# Fitting a nanobody to a YgiT-type zinc finger

How can one binder cover exposed aromatic rings while also satisfying the acidic side chains and backbone groups beside them? Burying a ring is usually favorable, but burying a polar group is costly unless it finds a partner. This site on a YgiT-type zinc finger domain protein from Oscillospiraceae poses that problem to a nanobody. All structures and binding outcomes here are computed predictions, not measurements.

Target sequence: MGCFFCKGTLKNSFTNHVVNLQNCIIIIKNVPCEECTQCGETFYSDDVAEQLEEIVNKFKKMVRDVAIFDYANMVA

Starting nanobody: QVKLEESGGGSVQAGGSLRLSCAASGHVSSNASMGWFRQVPGKEREGVARIRRSNGGTWYADSVRDRFTISQDNAKNTVYLQMNSLKLEDTAIYYCTLRDPYGPYYSEDDYVWGQGTQVTVSS

Predicted complex (target, then binder):
């Protein structure tokens, strides 16, 4: 399946997901994604997107300043 | 949640310039990107330009490279498309888009779309 934006070829990749919240920053490292080799757009699968939302919702009340998680350690 | 308001479209003679603006209202993620597609009636939409909110990284379709410039003002949640040296083939409906990285989809459903603004280039 090609890139929705530019029709380029997608490759499997990983990215760091950064969420800026009112009182904290949550960083989730090594998130699996597809990356367009032409324009650099990244796409999460539905499962990954849902997991990211769950992680952020779980920890947004607990983190005061900055927290860094590894995606693989948070799923399971 | 996020809404996009486009402005700046209109009619111009070939060789002229227009500047499109698109303001996002609501919460815009630092991972989001904003950009523009265009559509000639009866044809598929094509991506024109995109800018990443986090680092200012840009991309342009070959058909507009060196003529169009995308820029952003993150304080206003606004992106601009400066269109110079306009050609007849640039006539289209231009749609502002924002891609929300928290969307539950990894397809076109991850994009938020503006209402579209007509750009008409005449000789």
């Amino acid at each position: 399946m090609g890139c929705f934006f530019c029709k380029g070829t997608l490759k499997n990749s990983f990215t760091n997901h950064v969420v800026n919240l009112q009182n904290c920053i949550i960083i989730i490292k090594n998130v699996p994604c597809e990356e367009c080799t032409q324009c650099g757009e990244t796409f999460y699968s539905d499962d990954v997107a849902e997991q990211l939302e769950e992680i952020v919702n779980k920890f947004k009340k607990m983190v005061r300043d900055v927290a860094i998680f590894d995606y693989a350690n948070m799923v399971a | 949640q996020v809404k996009l308001e486009e402005s700046g479209g209109g009619s111009v003679q070939a060789g002229g310039s227009l500047r499109l603006s698109c303001a996002a209202s609501g919460h815009v993620s630092s991972n989001a990107s904003m950009g523009w597609f265009r559509q000639v009636p009866g044809k598929e939409r094509e991506g024109v330009a995109r800018i990443r909110r986090s680092n200012g990284g840009t991309w342009y379709a070959d058909s507009v490279r060196d003529r169009f410039t995308i820029s952003q003002d993150n304080a206003k949640n606004t992106v601009y498309l400066q269109m110079n040296s306009l050609k007849l083939e640039d006539t289209a409906i231009y749609y502002c888009t924002l891609r929300d990285p928290y969307g539950p989809y990894y397809s076109e459903d991850d994009y938020v779309w503006g209402q579209g603004t007509q750009v008409t280039v005449s000789s």

Numbering is sequential along each chain, with no antibody scheme. Residues belong to the nanobody unless marked as the target's. Each round mutates the working design, the best so far.

## Round 1: N31Y/R50I/Y105G

Does predicted binding drop with N31Y/R50I/Y105G? No, it holds about steady, and the mutations are not kept.

In CDR1, Y31 rests against target V18 instead of hydrogen bonding to its backbone. In CDR2, I50 still meets target F5 and E41 but loses arginine's salt bridge to E41 and bond to the target C39 backbone. Position 105 remains peripheral. A new bond from S33 to target E41 may partly compensate.

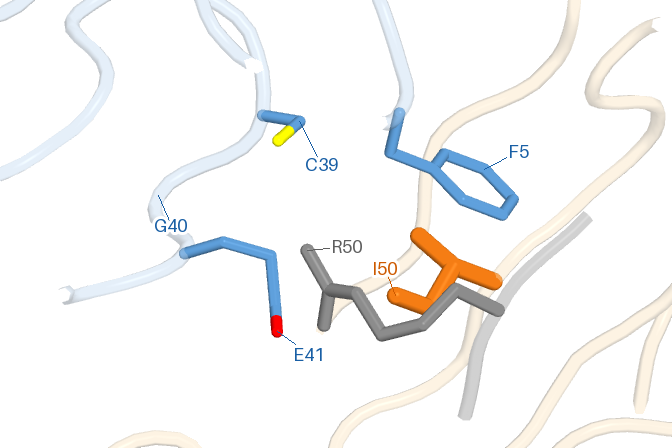
R50I near target F5, C39 and E41, with the old side chain gray, the new one orange and target residues blue. Each close-up shows one of several predicted models, with close polar atoms joined by dashes; the text goes by what most predictions agree on, which may be fewer bonds.

## Round 2: Y102L/P104G/Y105K

What does Y102L/P104G/Y105K do to binding? It enhances predicted binding, and all three mutations carry forward.

In CDR3, Y102 lay against target H17, whereas L102 also reaches target Y44 and A49. Leucine plausibly fits this largely nonpolar patch better, though its effect is not isolated. G104 only grazes the target, and K105 makes no lasting contact.

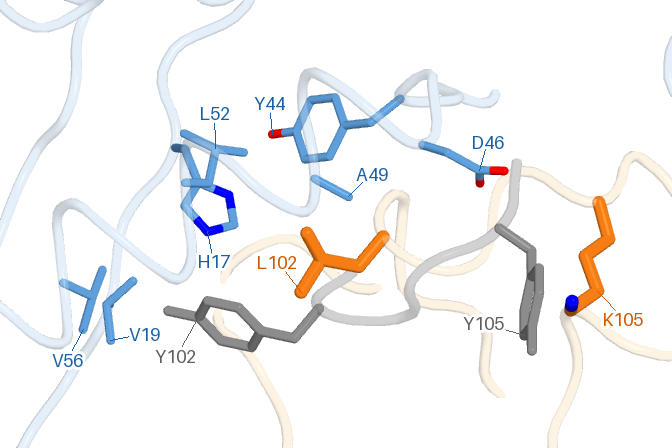
Y102L and Y105K with target H17, Y44, D46 and A49.

## Round 3: N31K

Is N31K a gain, a loss or neutral? A predicted loss, so N31 stays.

N31 hydrogen bonds to target H17 and the target V18 backbone. A long, charged lysine probably cannot reproduce the short amide's geometry, but the variant has no reliable pose to confirm this.

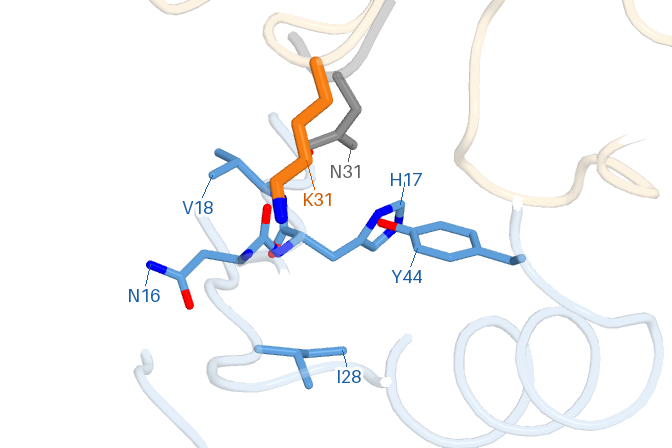
N31K laid onto the earlier design's pose, near target H17 and V18.

## Round 4: N31D/L102I/S107M/E108D

Does N31D/L102I/S107M/E108D weaken binding? Yes, modelled binding drops, and the working design stands.

The mutations alter N31's bonding group, L102's shape and the reach of E108, which lies against target F4. S107 only skims that ring. The variant cannot be placed with confidence, so the cause remains open.

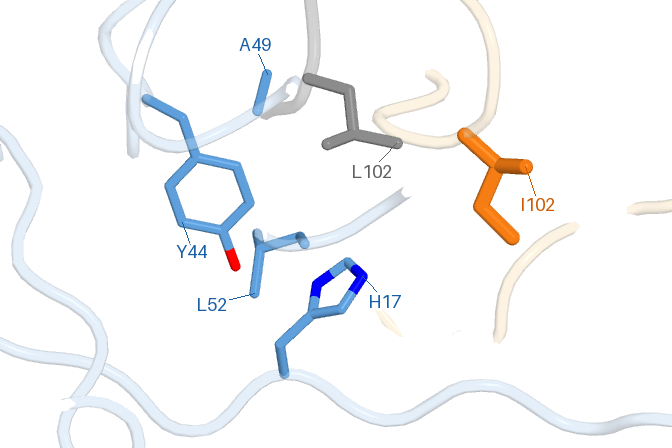
L102I laid onto the earlier design's pose, among target H17, Y44, A49 and L52.

## Round 5: S30T/Y111R

How does binding respond to S30T/Y111R? It is predicted to weaken, and neither mutation is kept.

S30 bonds to target N20, and Y111 leans on target F4. Threonine retains a hydroxyl, while arginine replaces an aromatic ring with a charge. That makes Y111R the likelier cause, although the new contacts are uncertain.

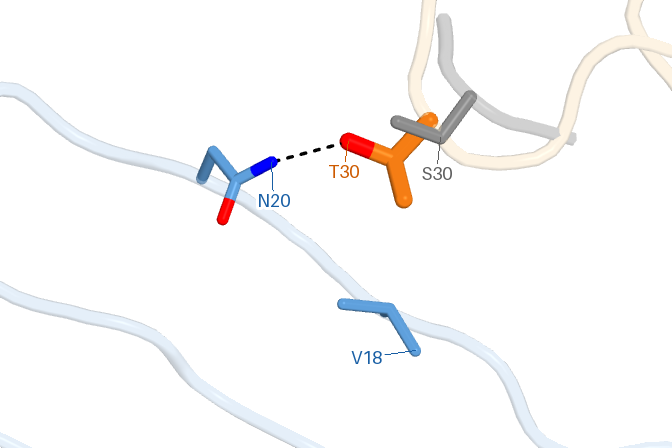
S30T beside target V18 and N20.

## Round 6: R52I/Y111W

Gain, loss or neutral for R52I/Y111W? A computed loss, and the pair is discarded.

R52 hydrogen bonds to target T42 and the target G40 backbone, which isoleucine's side chain cannot do. Tryptophan also adds bulk beside target F4. Either could matter, and no dependable pose emerges.

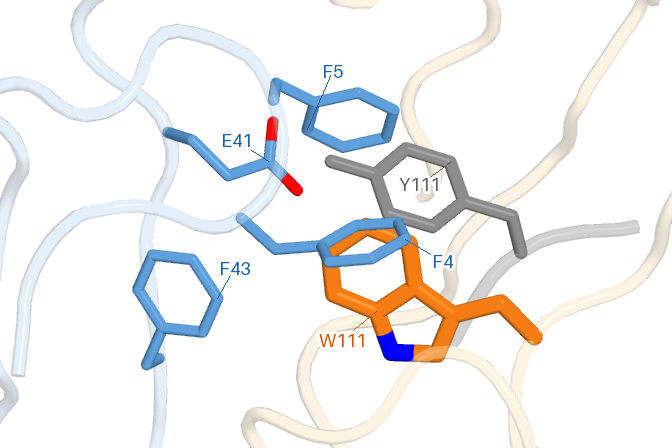
Y111W with target F4, F5, E41 and F43.

## Round 7: N31Y/S33R/P101A

Does binding fall with N31Y/S33R/P101A? Yes, it is predicted to fall, so nothing changes.

All three original residues engage the target: N31 at its H17 and V18, S33 at its E41, and P101 at its T42 and Y44. Larger CDR1 side chains may crowd the interface, and alanine may loosen CDR3, but the variant's placement is unresolved.

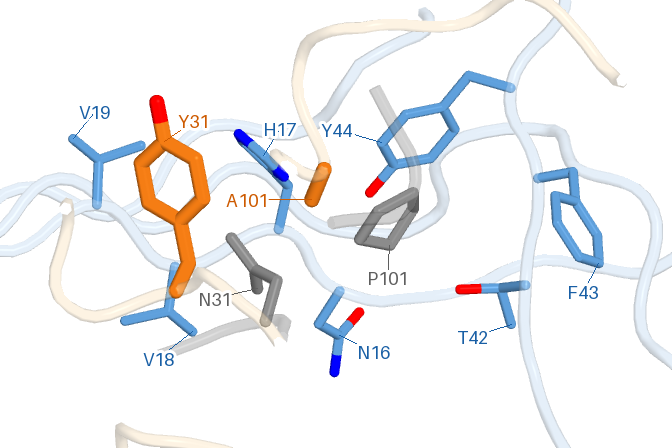
N31Y and P101A with target H17, V18, T42 and Y44.

## Round 8: R99G/L102F/G104P

What follows from R99G/L102F/G104P? Reduced predicted binding, and the variant is set aside.

Glycine removes the side chain that pairs with target E41 and lies against target F43. Phenylalanine enlarges position 102, and proline restricts the loop. Without a trustworthy pose, these remain only candidate explanations.

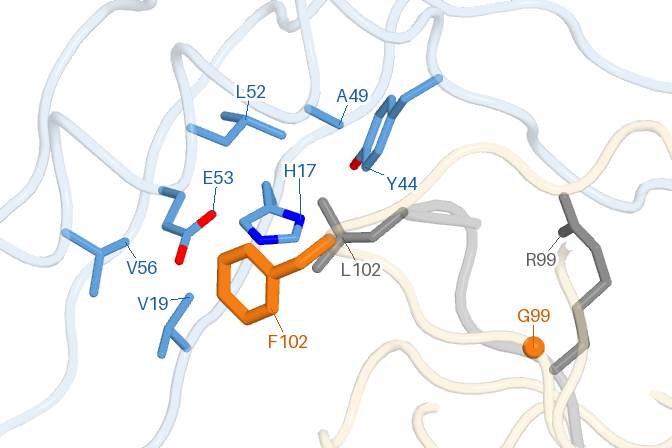
L102F and R99G with target H17, Y44, A49 and L52.

## Round 9: P101A/G104Y/Y106R

Is P101A/G104Y/Y106R a gain, a loss or neither? A modelled loss, so it is not adopted.

A101 gives up proline's contacts with target T42 and Y44. R106 forms a salt bridge to target E34 but loses tyrosine's contacts with target M1 and L10. Y104 reaches target A49, apparently too little to offset the lost packing.

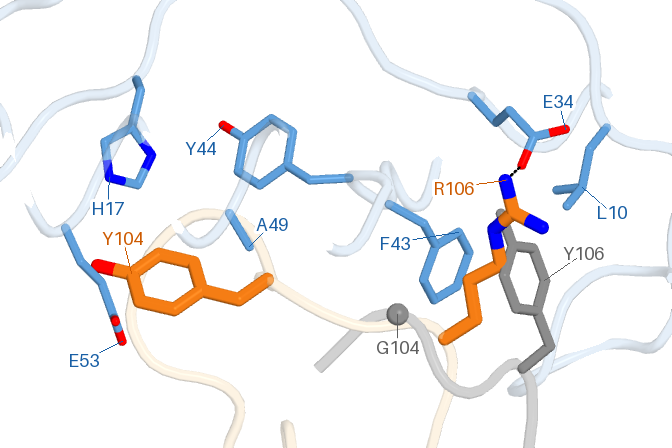
Y106R and G104Y with target L10, E34, F43 and A49.

## Round 10: S54I/R99H

What is the consequence of S54I/R99H? Enhanced predicted binding, and both mutations join the working design.

S54 had no stable partner, whereas I54 settles against target V18, a natural hydrophobic match. H99 retains contact with target F43 but loses the salt bridge to target E41, which now bonds to Y111. That bridge seems dispensable in this combination.

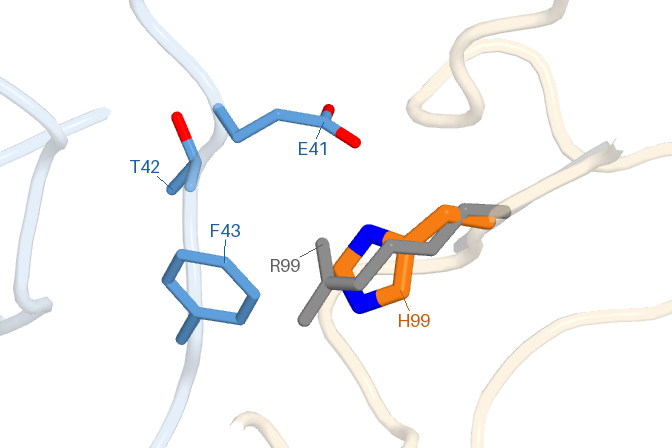
R99H beside target E41, T42 and F43.

## Round 11: R52K/G103S

Does R52K/G103S lower binding? No, predicted binding climbs, and both are kept.

K52 preserves arginine's bond to the target G40 backbone, and position 103 stays clear of the target. W59 gains a bond to the target Q38 backbone, so the benefit may be indirect.

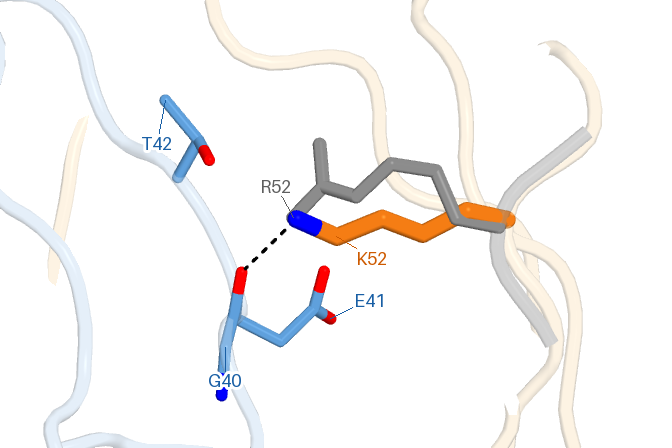
R52K near target G40, E41 and T42.

## Round 12: S33I/R50Q/P101D/S107N

How does S33I/R50Q/P101D/S107N affect binding? Predicted binding is greatly reduced, and the set is rejected.

I33 cannot make serine's bond to target E41. Q50 retains target F5 but releases target E41 and C39, while D101 and N107 find no steady partners. The pose shifts and N31 leaves target H17, suggesting that these contacts together held the nanobody in register.

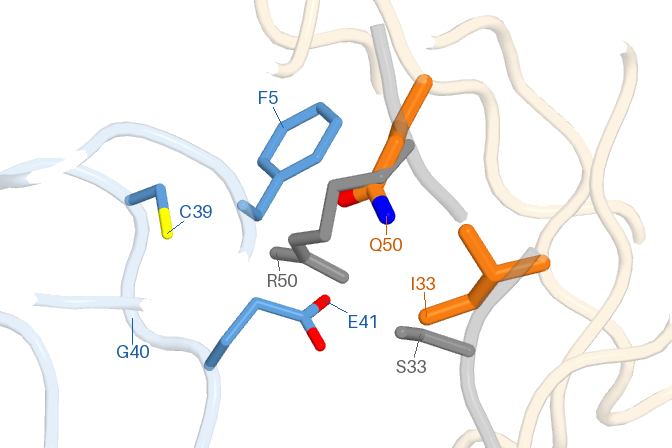
R50Q and S33I with target F5, C39 and E41.

## Round 13: L102P/S107V

Does L102P/S107V count as gain, loss or neutral? A large predicted loss, so neither is retained.

P102 meets target H17 and Y44 but falls short of target A49 and L52, which leucine reached. Neighboring P101 also loses contacts. Since V107, like serine, merely brushes target F4, proline's short, rigid ring is the more plausible cause.

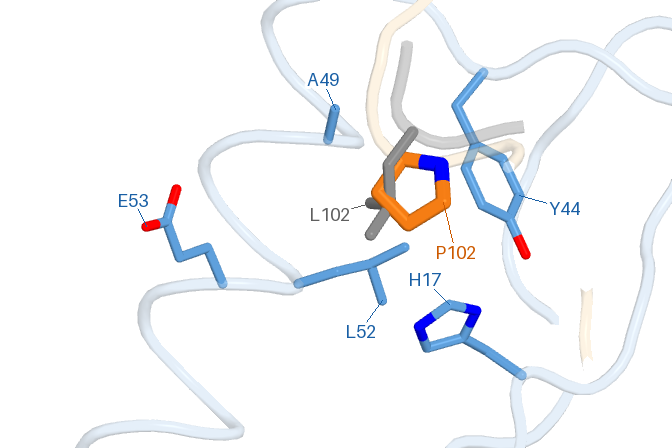
L102P among target H17, Y44, A49 and L52.

## Round 14: S103G/S107G

What does S103G/S107G mean for binding? Predicted binding is essentially unaltered, and the working design stays.

Position 103 has no lasting contact in either form, and 107 only grazes target F4. These serines appear to contribute little directly.

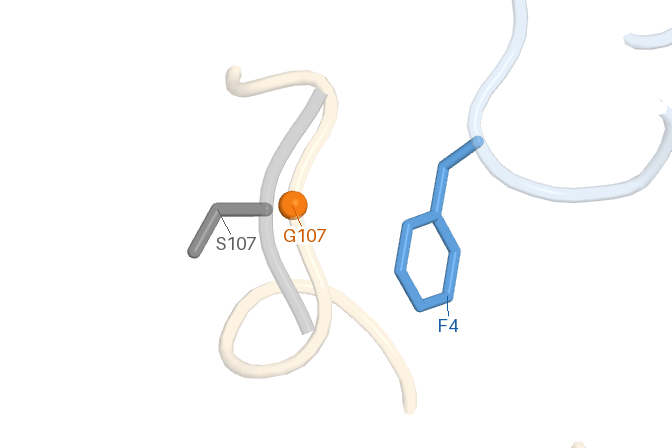
S107G beside target F4.

## Round 15: S30L/N55D/G57S/S107G

Does binding decline with S30L/N55D/G57S/S107G? No, it is expected to rise, and all four carry forward.

L30 replaces a hydrogen bond to target N20 with packing, while the other three touch little or nothing. Elsewhere, Y106 gains contact with target F43 and K105 loses a salt bridge to target E34. These exchanges do not clearly explain the improvement.

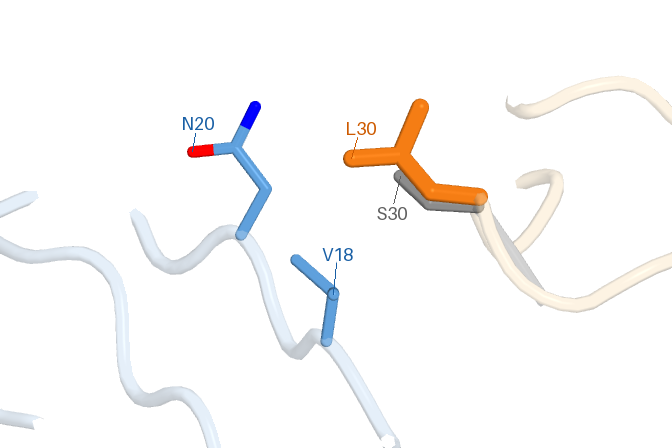
S30L beside target V18 and N20.

## Round 16: H27L/P101K/Y111W

Gain, loss or neutral for H27L/P101K/Y111W? A predicted loss, and the variant is dropped.

K101 stays against target T42 and Y44 but loses the backbone bond to the latter. W111 covers target F4, F5 and E41, yet lacks tyrosine's bond to that carboxylate. L27 loses a faint contact with target N20. The extra packing may not repay the loss of proline's rigidity or tyrosine's hydroxyl.

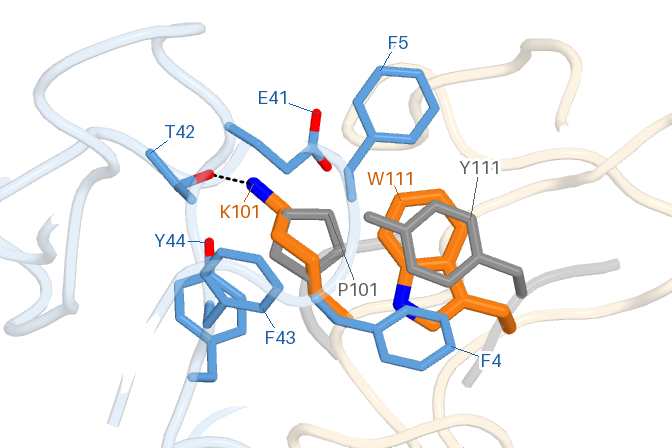
Y111W and P101K with target F4, E41, T42 and Y44.

## Round 17: D110G

What does D110G do to binding? It enhances computed binding and is kept.

Neither residue has a steady target contact. H99 gains a bond to the target T42 backbone and Y106 reaches target Y44, while P101 loses its backbone bond to that tyrosine. Removing a charge or adding flexibility may let CDR3 settle better.

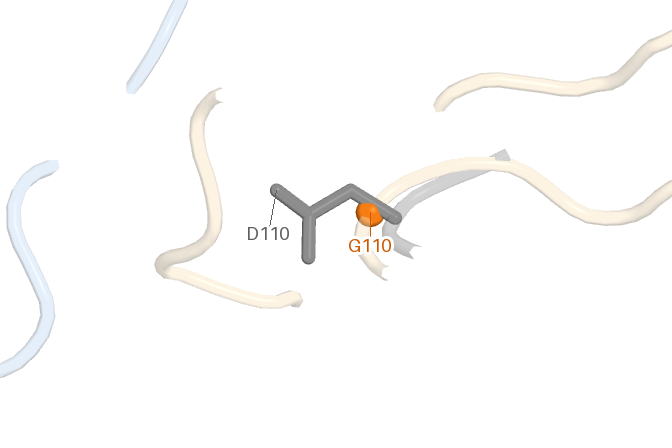
D110G, with no target residue near enough to draw.

## Round 18: N31D/I54E

Is N31D/I54E a gain, a loss or neutral? A predicted loss, leaving the working design unchanged.

D31 bonds to target H17 and Y44 but no longer to the target V18 backbone, perhaps because aspartate lacks the amide's donor. E54 scarcely reaches that valine, and its charge is a poor substitute for isoleucine's nonpolar surface.

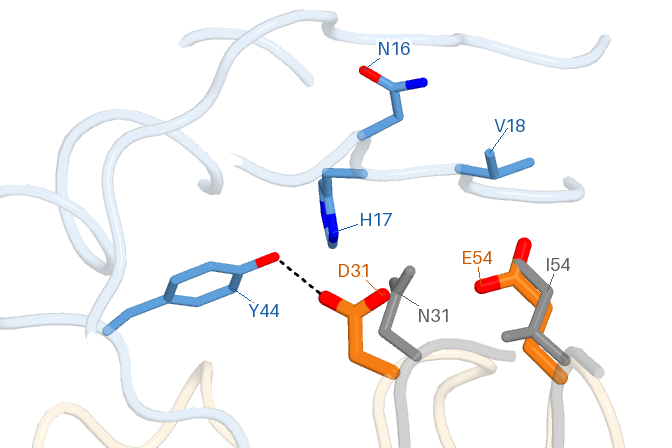
N31D and I54E with target H17, V18 and Y44.

## The resulting design

The best design comes from round 17, and its predicted binding is far better than the starting nanobody's. It carries S30L/R52K/S54I/N55D/G57S/R99H/Y102L/G103S/P104G/Y105K/S107G/D110G.

Final sequence: QVKLEESGGGSVQAGGSLRLSCAASGHVSLNASMGWFRQVPGKEREGVARIKRIDGSTWYADSVRDRFTISQDNAKNTVYLQMNSLKLEDTAIYYCTLHDPLSGKYGEDGYVWGQGTQVTVSS

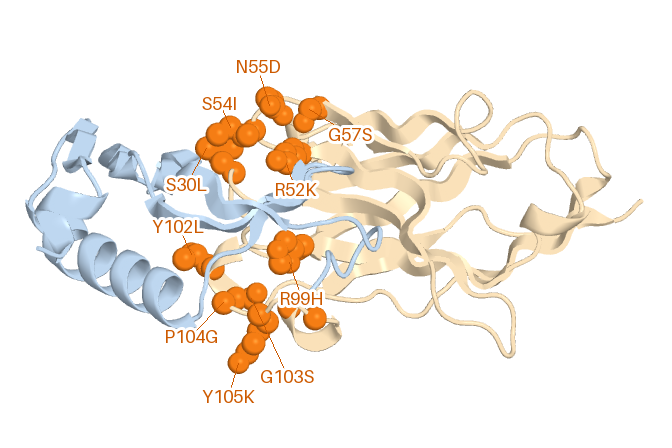
The final complex, with the target pale blue, the nanobody pale orange and side chains that differ from the start as orange spheres.

## What this target wants

The predictions favor well-fitted nonpolar side chains: L102 against target H17, Y44, A49 and L52, P101 against target T42 and Y44, and I54 on target V18. Aromatic rings supply further cover. F37, Y111 and W113 surround target F4, W59 lies over target F5, C6 and C39, and Y106 spans target M1, L10 and F43 while bonding to target E34.

They also favor hydrogen-bond donors beside this packing. N31, R50 and K52 engage the target backbone, and the hydroxyls of S33 and Y111 satisfy target E41 without a salt bridge. Glycine is preferred to aspartate at 110, even without direct contact.

The predictions argue against a charge at 31, replacing P101 or L102, and stripping away several partners of target E41 at once. Only N31K and D110G are tested alone, so the other preferences are inferences from combined mutations and modelled contacts.